The target was a bacterial globin.

Target sequence: MNFSTLNLVATPGTLGTKPDVSKPNPDFLTQLTEEGFRELISEHYELLKDSDISQLFPTQDPQEFADAKKHAADFMIQICGGPKYFNESRGAPMMGKRHAPFRIDEYARQRWLECYAMLLPSLSPKVSNENIQSYWNYLNVFSQWMVNTPTQQ

Starting minibinder sequence: SSQEAKEDMLYLVDDGLSLGLSFKDFLDEVEDNLFKNYPGVDKKAIRDVISDAREKIKAKNGGLPKKQFEIKLFKFLKEVFSENDEVFKLQ

A model of the two together, with the target as the first chain:
Amino acid sequence: MNFSTLNLVATPGTLGTKPDVSKPNPDFLTQLTEEGFRELISEHYELLKDSDISQLFPTQDPQEFADAKKHAADFMIQICGGPKYFNESRGAPMMGKRHAPFRIDEYARQRWLECYAMLLPSLSPKVSNENIQSYWNYLNVFSQWMVNTPTQQ
Amino acid sequence: SSQEAKEDMLYLVDDGLSLGLSFKDFLDEVEDNLFKNYPGVDKKAIRDVISDAREKIKAKNGGLPKKQFEIKLFKFLKEVFSENDEVFKLQ
């Protein structure tokens, strides 16, 4: 067992920060399973729907919302070393391009991460803290790449 | 348009960096996405640019772990393609 406690802190980012990214440990997916991952993403999307950043997600149309959950889960499963479901259904990730139509600022990134922080500890002990931490570390750096708008003040 | 092809290539290179892709996965995305969506580009010229960039990084950095090598290569490709409008000309 990893004896470390979880450290689920969203490090502050700024527009244009492009950190080096390492994928989550493959064992995160192995321990969580694909079904568990789809449940995690579904619960995350439900929190986003009830959040003050819900306007960034297709929450008004049930079918579009279900599709968004599927695409997000397909992407994350693939990133963690699973089958290439996202590429098979959507083609190349093109994540910067897919996010370009949305105004994504540091506030939105922080809220997106906070919704994950509410869920991830409950994956223990099914998923080890080491593997949960590796997934968080990925989210923390990957999301910095998606910020495309200065924070409004 | 040639500008759109260039912009899409830069997004594909960014995927390499932002998602931690292997070089093989990146090449597959170029072949299955860029070349399919922009069939008028000079595919050989683009492949040659990528191959030449890989050889340059390998010559100076051949001892690096694969991941560090790939990160350096993607950063270099971002620079190379940002500065090269000619390779994306259609026809």

All structures and binding outcomes described here were predicted by computation rather than measured.

## Mutant 1: S18E/L19F

The binder substitutions S18E/L19F, both in helix 1, ranked far worse than the starting design. Ser18 had rested against target Trp145, while Leu19 had occupied a hydrophobic pocket formed by target Phe75, Ile79, Pro93, Met95 and Phe142. The mutant could not be placed reliably on the target. A phenyl ring may have been too bulky for the pocket, or a carboxylate unwelcome beside it, but the pair did not separate these possibilities. The starting design remained the current lead.

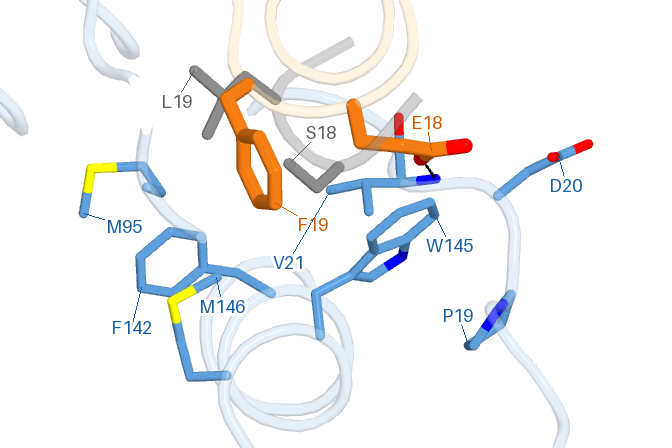
S18E/L19F near target Val21, Met95, Phe142 and Trp145, with old side chains in gray, new ones in orange and target residues in blue. The close-ups each come from a single predicted structure, whose polar contacts are dashed; some don't hold up in repeat predictions, and the text doesn't count them.

## Mutant 2: S18I/E29N

With S18I/E29N, computed binding went up. Where the binder's serine had touched only target Trp145, Ile18 also reached Phe142 and Met146. In binder helix 2, Asn29 did what the glutamate had done, hydrogen bonding to target Asn87 and lying against Ala92, but with a shorter, neutral side chain. This comparison alone could not assign the gain to either substitution. Both were carried forward in the current lead.

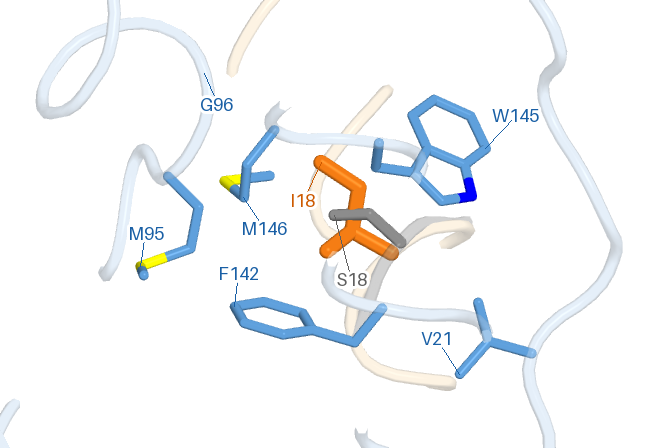
S18I beside target Phe142, Trp145 and Met146.

## Mutant 3: I18R/D25Y

I18R/D25Y was expected to be a much weaker binder than the current lead. Arg18 stayed against target Trp145 and Met146 and hydrogen bonded to the Trp145 backbone, but lost Phe142. In binder helix 2, Tyr25 replaced the aspartate's salt bridge to target Lys84 with simple contact, adding hydrogen bonds to target Gln78 and Asn87. Binder Lys78 also came close to target Lys18. The lost ion pair and this meeting of like charges may have outweighed the new hydrogen bonds. Neither substitution was kept.

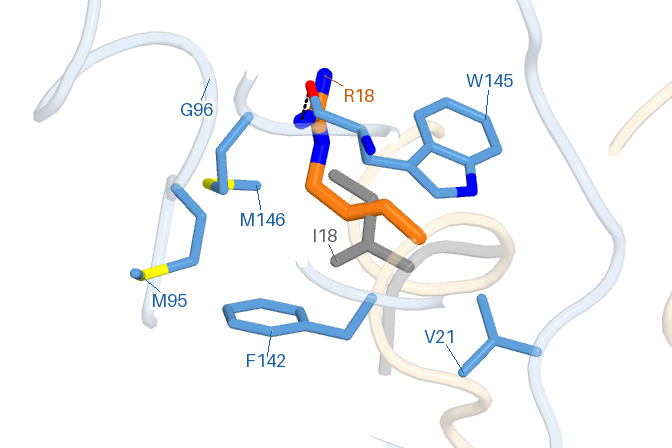
I18R with target Phe142, Trp145 and Met146.

## Mutant 4: K75H

K75H, in binder helix 4, left computed binding about the same. Lys75 had formed a salt bridge with Asp20 in a target loop, whereas histidine made no lasting contact. The bridge therefore seemed to contribute little, as is common for ion pairs exposed to water. The current lead retained Lys75.

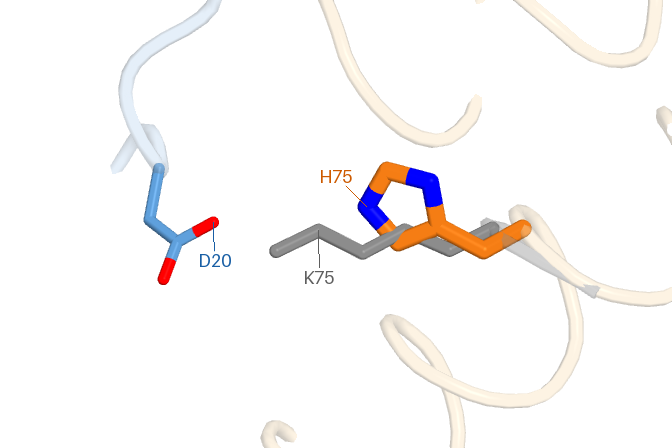
K75H and target Asp20.

## Mutant 5: L12V/D15V

Computed binding fell sharply with L12V/D15V, and the pair was dropped. In binder helix 1, Leu12 had leaned on target Met94, while Asp15 had touched target Pro93 and Met94 and hydrogen bonded to the backbone of Met94 and Met95. No dependable arrangement of the mutant complex emerged. Valine has less reach than leucine and lacks aspartate's ability to accept side-chain hydrogen bonds, so either change could have loosened the hold on this segment.

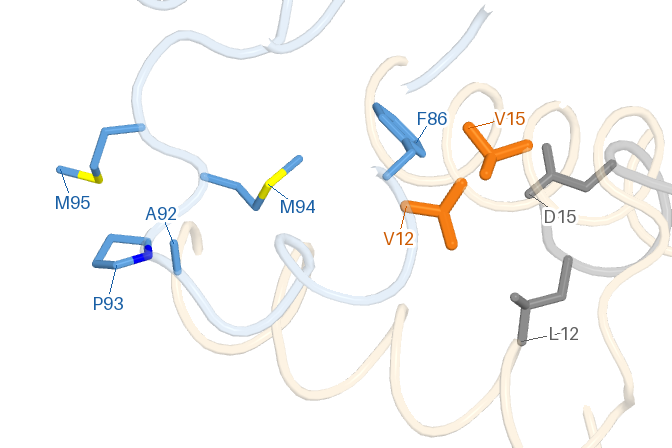
L12V/D15V near target Pro93, Met94 and Met95.

## Mutant 6: K67R

K67R ranked better and became the current lead. Lys67, in binder helix 4, had only grazed target Ser22 and Lys23, but arginine hydrogen bonded to the backbone of Val21 in the same loop. Elsewhere, the backbone of binder Leu19 gained a hydrogen bond to target Tyr138, and binder Asp25 gained a salt bridge to target Lys23. Arginine's reach and broad guanidinium group probably suited the loop backbone, and may have helped the neighboring interface settle.

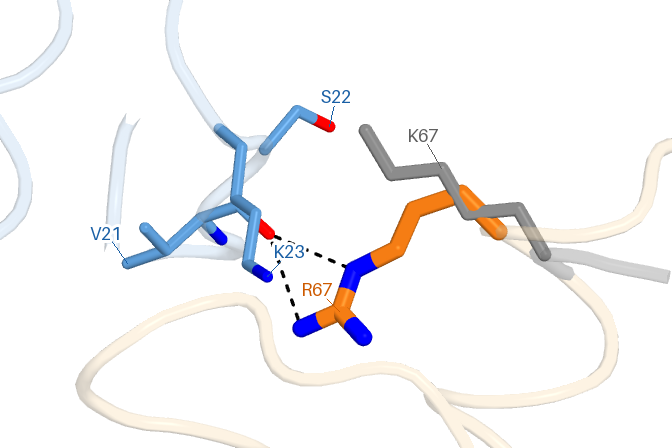
K67R beside target Val21, Ser22 and Lys23.

## Mutant 7: D8G/L19Q

D8G/L19Q was expected to reduce affinity greatly. Binder Asp8 had contacted target Met94 and paired with Lys97, and binder Leu19 had filled the hydrophobic pocket. The mutant's position on the target was too uncertain for new contacts to be read. Glycine removes the charged side chain and tends to destabilize helices, while glutamine offers a polar amide to nonpolar surroundings. Either could have explained the loss, and neither was carried forward.

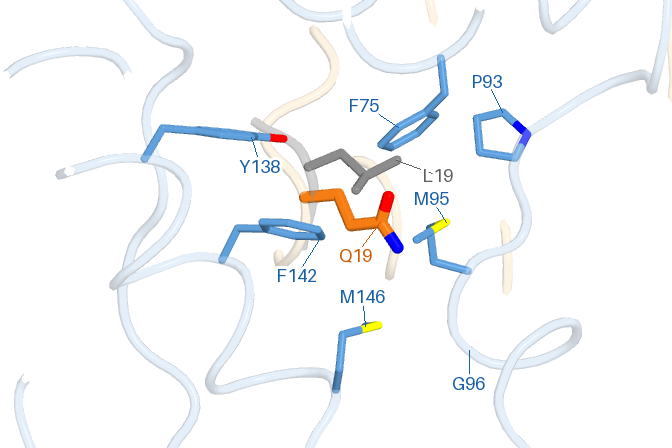
L19Q, overlaid on the earlier design's pose, among target Phe75, Pro93, Met95, Tyr138 and Phe142.

## Mutant 8: L21F/R67K

The L21F/R67K mutant ranked far below the current lead and was set aside. Leu21, in the binder loop after helix 1, had lightly brushed target Lys23 and Ile79, whereas phenylalanine lay against target Pro93. Returning binder position 67 to lysine gave up the hydrogen bond to target Val21. That reversal of an earlier gain probably explained part of the decline, and the size of the drop suggested that the larger ring was also unhelpful.

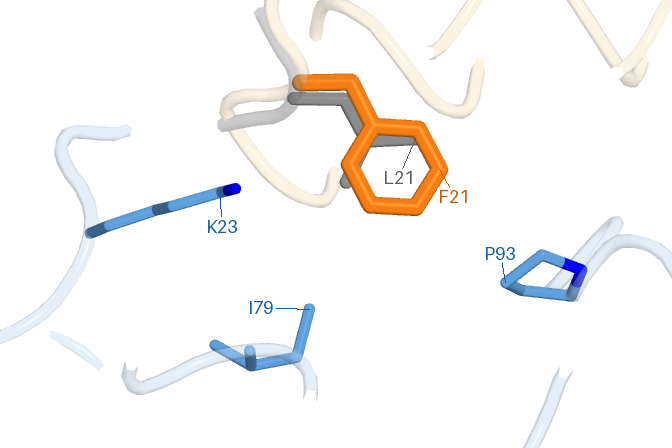
L21F with target Lys23, Ile79 and Pro93.

## Mutant 9: I71K

I71K, in binder helix 4, lowered computed binding. Ile71 had sat against target Asp20, and lysine scarcely reached that residue despite its complementary charge. Binder Leu19 also lost its backbone hydrogen bond to target Tyr138, and the salt bridges from binder Asp25 to target Lys23 and from binder Asp28 to target Lys84 disappeared. The compact, branched isoleucine may have helped seat the binder in a way that flexible lysine could not. Ile71 was retained.

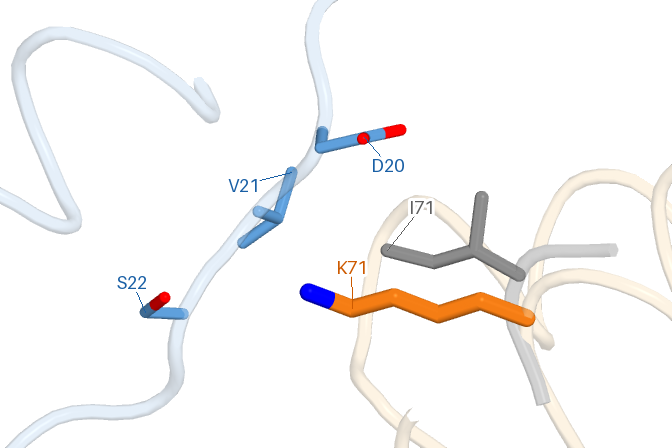
I71K near target Asp20, Val21 and Ser22.

## Mutant 10: N29L/R67H

A much weaker binder was expected from N29L/R67H. Leu29 touched target Ala92 and Pro93 but could not keep the asparagine's hydrogen bond to target Asn87. His67 preserved the bond to the target Val21 backbone. Although binder Asp14 gained contact with target Trp145, binder Leu19 lost its interactions with target Met95, Tyr138 and Phe142. Poorer seating in the pocket was a plausible cause, though it could not be traced to one substitution. The current lead stood.

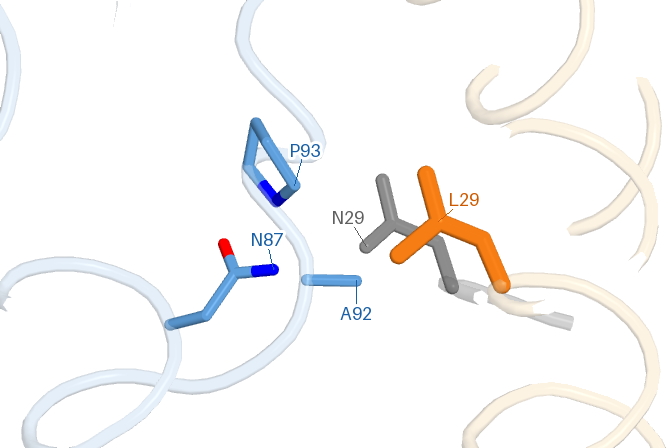
N29L beside target Asn87, Ala92 and Pro93.

## Mutant 11: Y11W/I18Y

Y11W/I18Y ranked about level with the current lead and was not adopted. In binder helix 1, Trp11 covered target Met94, Gly96 and Lys97 just as tyrosine had. Tyr18 kept target Trp145 but lost Phe142 and Met146, and binder Leu19 lost contact with target Ile79. Unless opposing effects canceled, both positions appeared to tolerate a larger, aromatic side chain without benefiting from it.

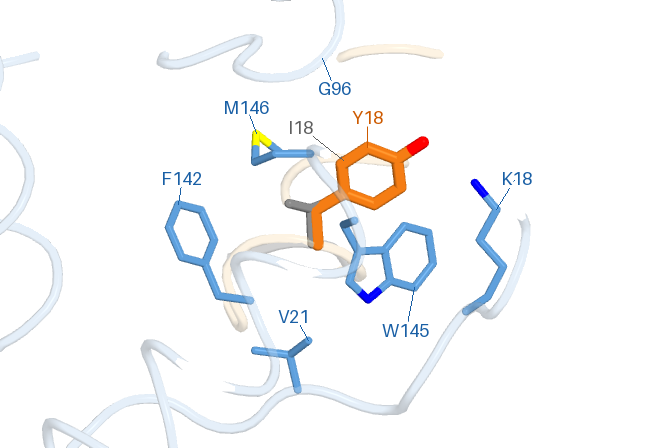
I18Y near target Phe142, Trp145 and Met146.

## Mutant 12: G20K

G20K sent computed binding down steeply. Gly20, in the binder loop directly after Leu19, had made only glancing contact with target Val21 and Lys23. With lysine there, no reliable binding mode was found. The position may have lacked room for a side chain, or the turn may have needed backbone angles that glycine adopts most easily. The current lead kept its glycine.

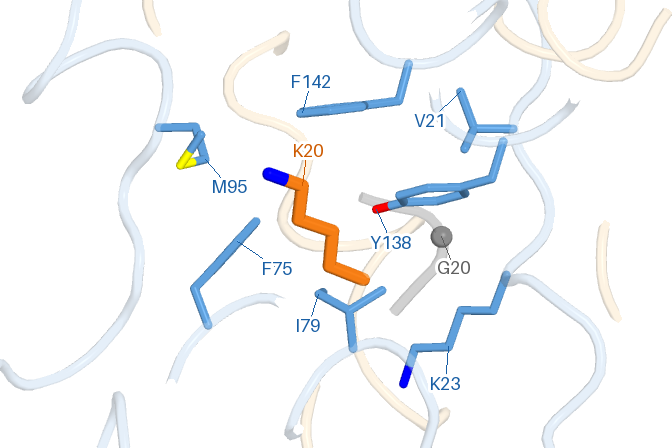
G20K, overlaid on the earlier design's pose, near target Val21, Lys23, Ile79 and Tyr138.

## Mutant 13: I18K

I18K was expected to leave affinity essentially unchanged. The binder's new lysine lay along target Trp145 and Met146, presumably through its aliphatic stem, but no longer reached Phe142. Binder Leu19 again lost target Ile79. Tolerance of a charged residue suggested that position 18 was partly open to solvent and that isoleucine's extra nonpolar contact mattered little. The substitution was not kept.

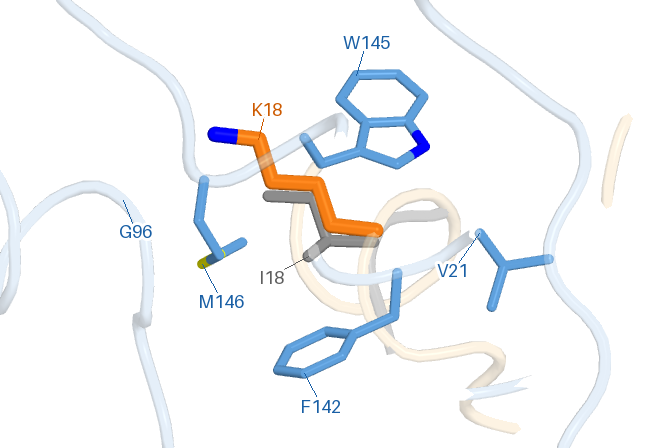
I18K with target Phe142, Trp145 and Met146.

## Mutant 14: G20V/N33F

G20V/N33F ranked far worse, leaving the current lead in place. Binder Gly20 had skimmed target Val21 and Lys23, and Asn33 in binder helix 2 had rested on target Ala92. The mutant had no trustworthy placement on the target. Because lysine alone at position 20 had been similarly damaging, loss of the glycine was a likely cause, although a cost from Phe33 could not be excluded.

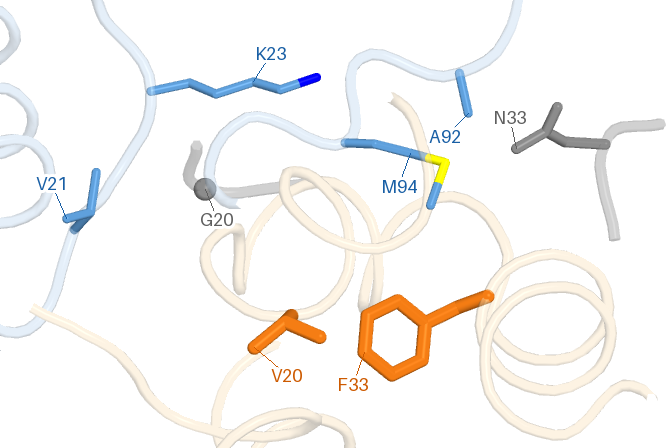
G20V/N33F, overlaid on the earlier design's pose, with target Val21, Lys23, Ala92 and Met94.

## Mutant 15: L19I

Computed binding held roughly steady with L19I. Like leucine, Ile19 contacted target Phe75, Ile79, Pro93, Met95 and Phe142, and its backbone still hydrogen bonded to target Tyr138. The pocket seemed indifferent to branching when size and aliphatic character were preserved. Leu19 stayed in the current lead.

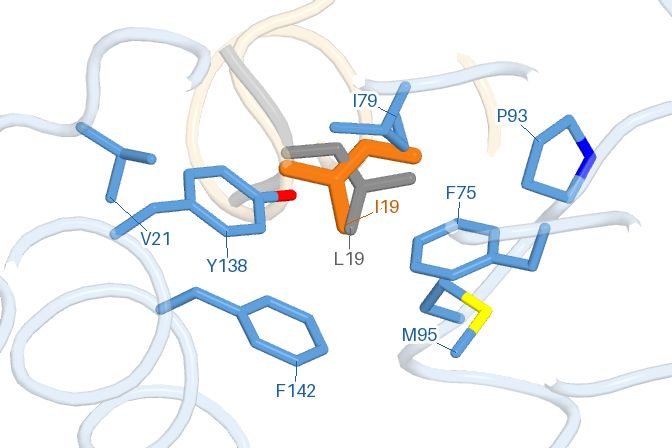
L19I among target Phe75, Ile79, Pro93, Met95, Tyr138 and Phe142.

## Mutant 16: D15V

On its own, D15V was expected to reduce affinity. Binder position 15 lost its hydrogen bonds to the backbone of target Met94 and Met95, and the binder shifted, bringing the valine against target Phe75. Binder Leu21 now touched target Phe86, and binder Asp25 hydrogen bonded to target Gln78 and Asn87. In exchange, binder Asp8 lost target Met94 and Lys97, and binder Tyr11 lost target Gly96. Asp15 thus appeared to hold helix 1 in register, and it was retained. The steeper fall with L12V/D15V suggested that Leu12 contributed too.

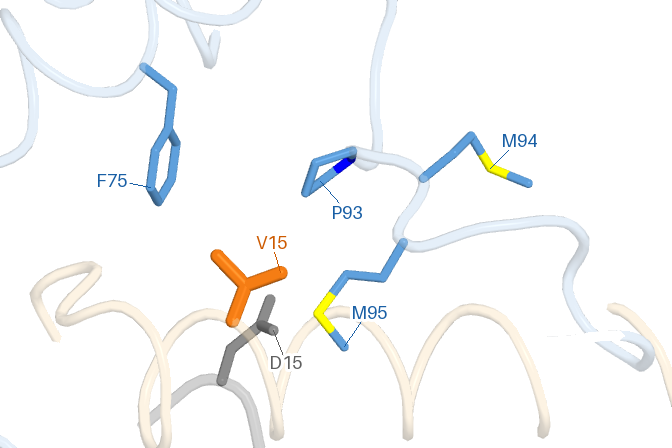
D15V near target Phe75, Pro93, Met94 and Met95.

## Mutant 17: I18S

I18S, which restored the starting residue, ranked better and became the current lead. Ser18 touched only target Trp145, giving up Phe142 and Met146, and binder Leu19 lost target Ile79. These contacts did not explain the improvement. The result suggested that the gain from S18I/E29N had come from Asn29, although that earlier comparison was made before Arg67 was present.

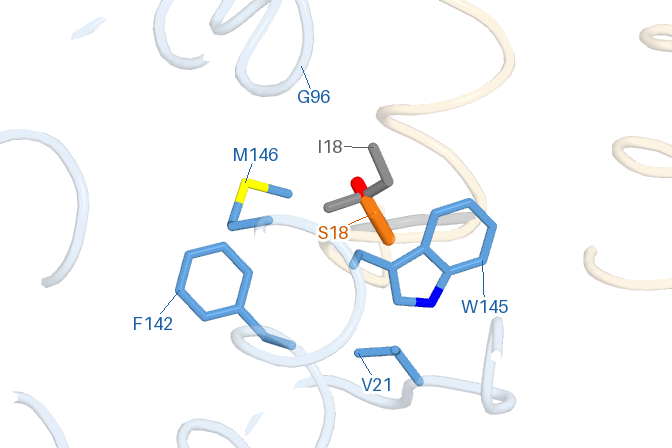
I18S beside target Phe142, Trp145 and Met146.

## Mutant 18: D8M/N29I

With D8M/N29I, computed binding went down. Met8 maintained contact with target Met94 but lost the salt bridge to Lys97. Ile29 lay against target Ala92 and Pro93 without the hydrogen bond to Asn87. Each substitution put a nonpolar side chain where a polar interaction had been, so either may have been responsible. Neither was kept.

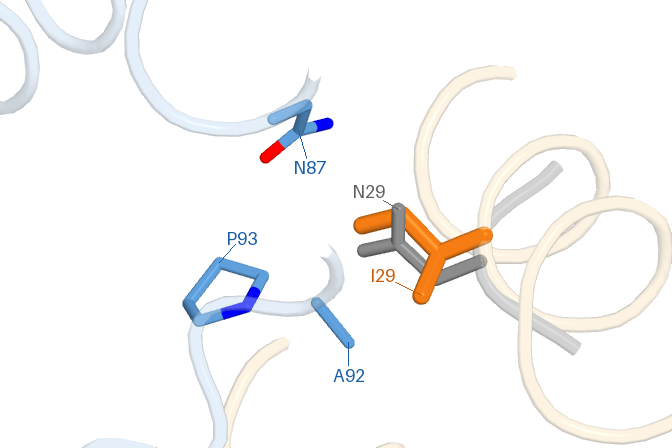
N29I with target Asn87, Ala92 and Pro93.

## The final design

Mutant 17 was the best design overall. It differed from the start by E29N/K67R, ranked far better than the start, and had a confidently predicted interface.

Final sequence: SSQEAKEDMLYLVDDGLSLGLSFKDFLDNVEDNLFKNYPGVDKKAIRDVISDAREKIKAKNGGLPKRQFEIKLFKFLKEVFSENDEVFKLQ

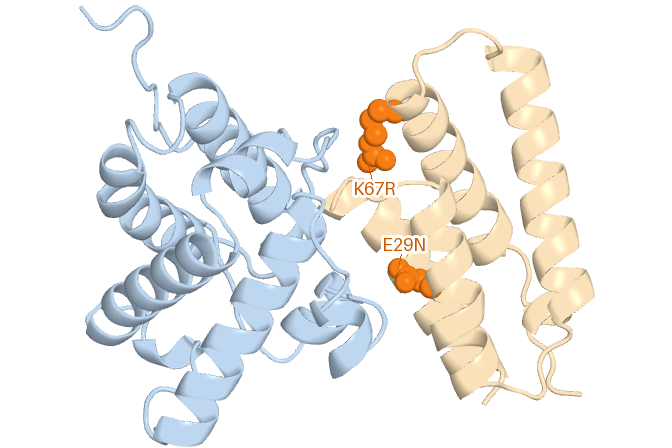
The whole final complex, with the target in pale blue, the binder in pale orange and the E29N/K67R side chains as orange spheres.

## What the target wanted from a binder

The predictions favored an interface built around binder helix 1. Leucine or isoleucine at position 19 suited the pocket lined by target Phe75, Pro93, Met95 and Phe142, with glycine following at position 20. Binder Asp15 supplied hydrogen bonds to the backbone of target Met94 and Met95. Nearby, binder Asp8, Leu12 and an aromatic residue at 11 covered target Met94, with Asp8 also pairing with target Lys97. At binder position 18, small serine ranked above isoleucine despite touching less of the target.

Around this core, the predictions favored binder Asn29 facing target Asn87, binder Arg67 reaching the target Val21 backbone, and binder Ile71 against target Asp20. The best design also kept acidic residues at 25 and 28 opposite the target's lysines, whereas the salt bridge from binder Lys75 appeared dispensable.

The clearest changes to avoid were lysine at binder position 20 or 71 and valine at 15, each of which lowered computed binding alone. Aromatic or polar residues at 19, nonpolar residues at 29, aromatic residues at 21 or 25, and loss of Asp8 also appeared unfavorable, although each was seen only alongside another substitution.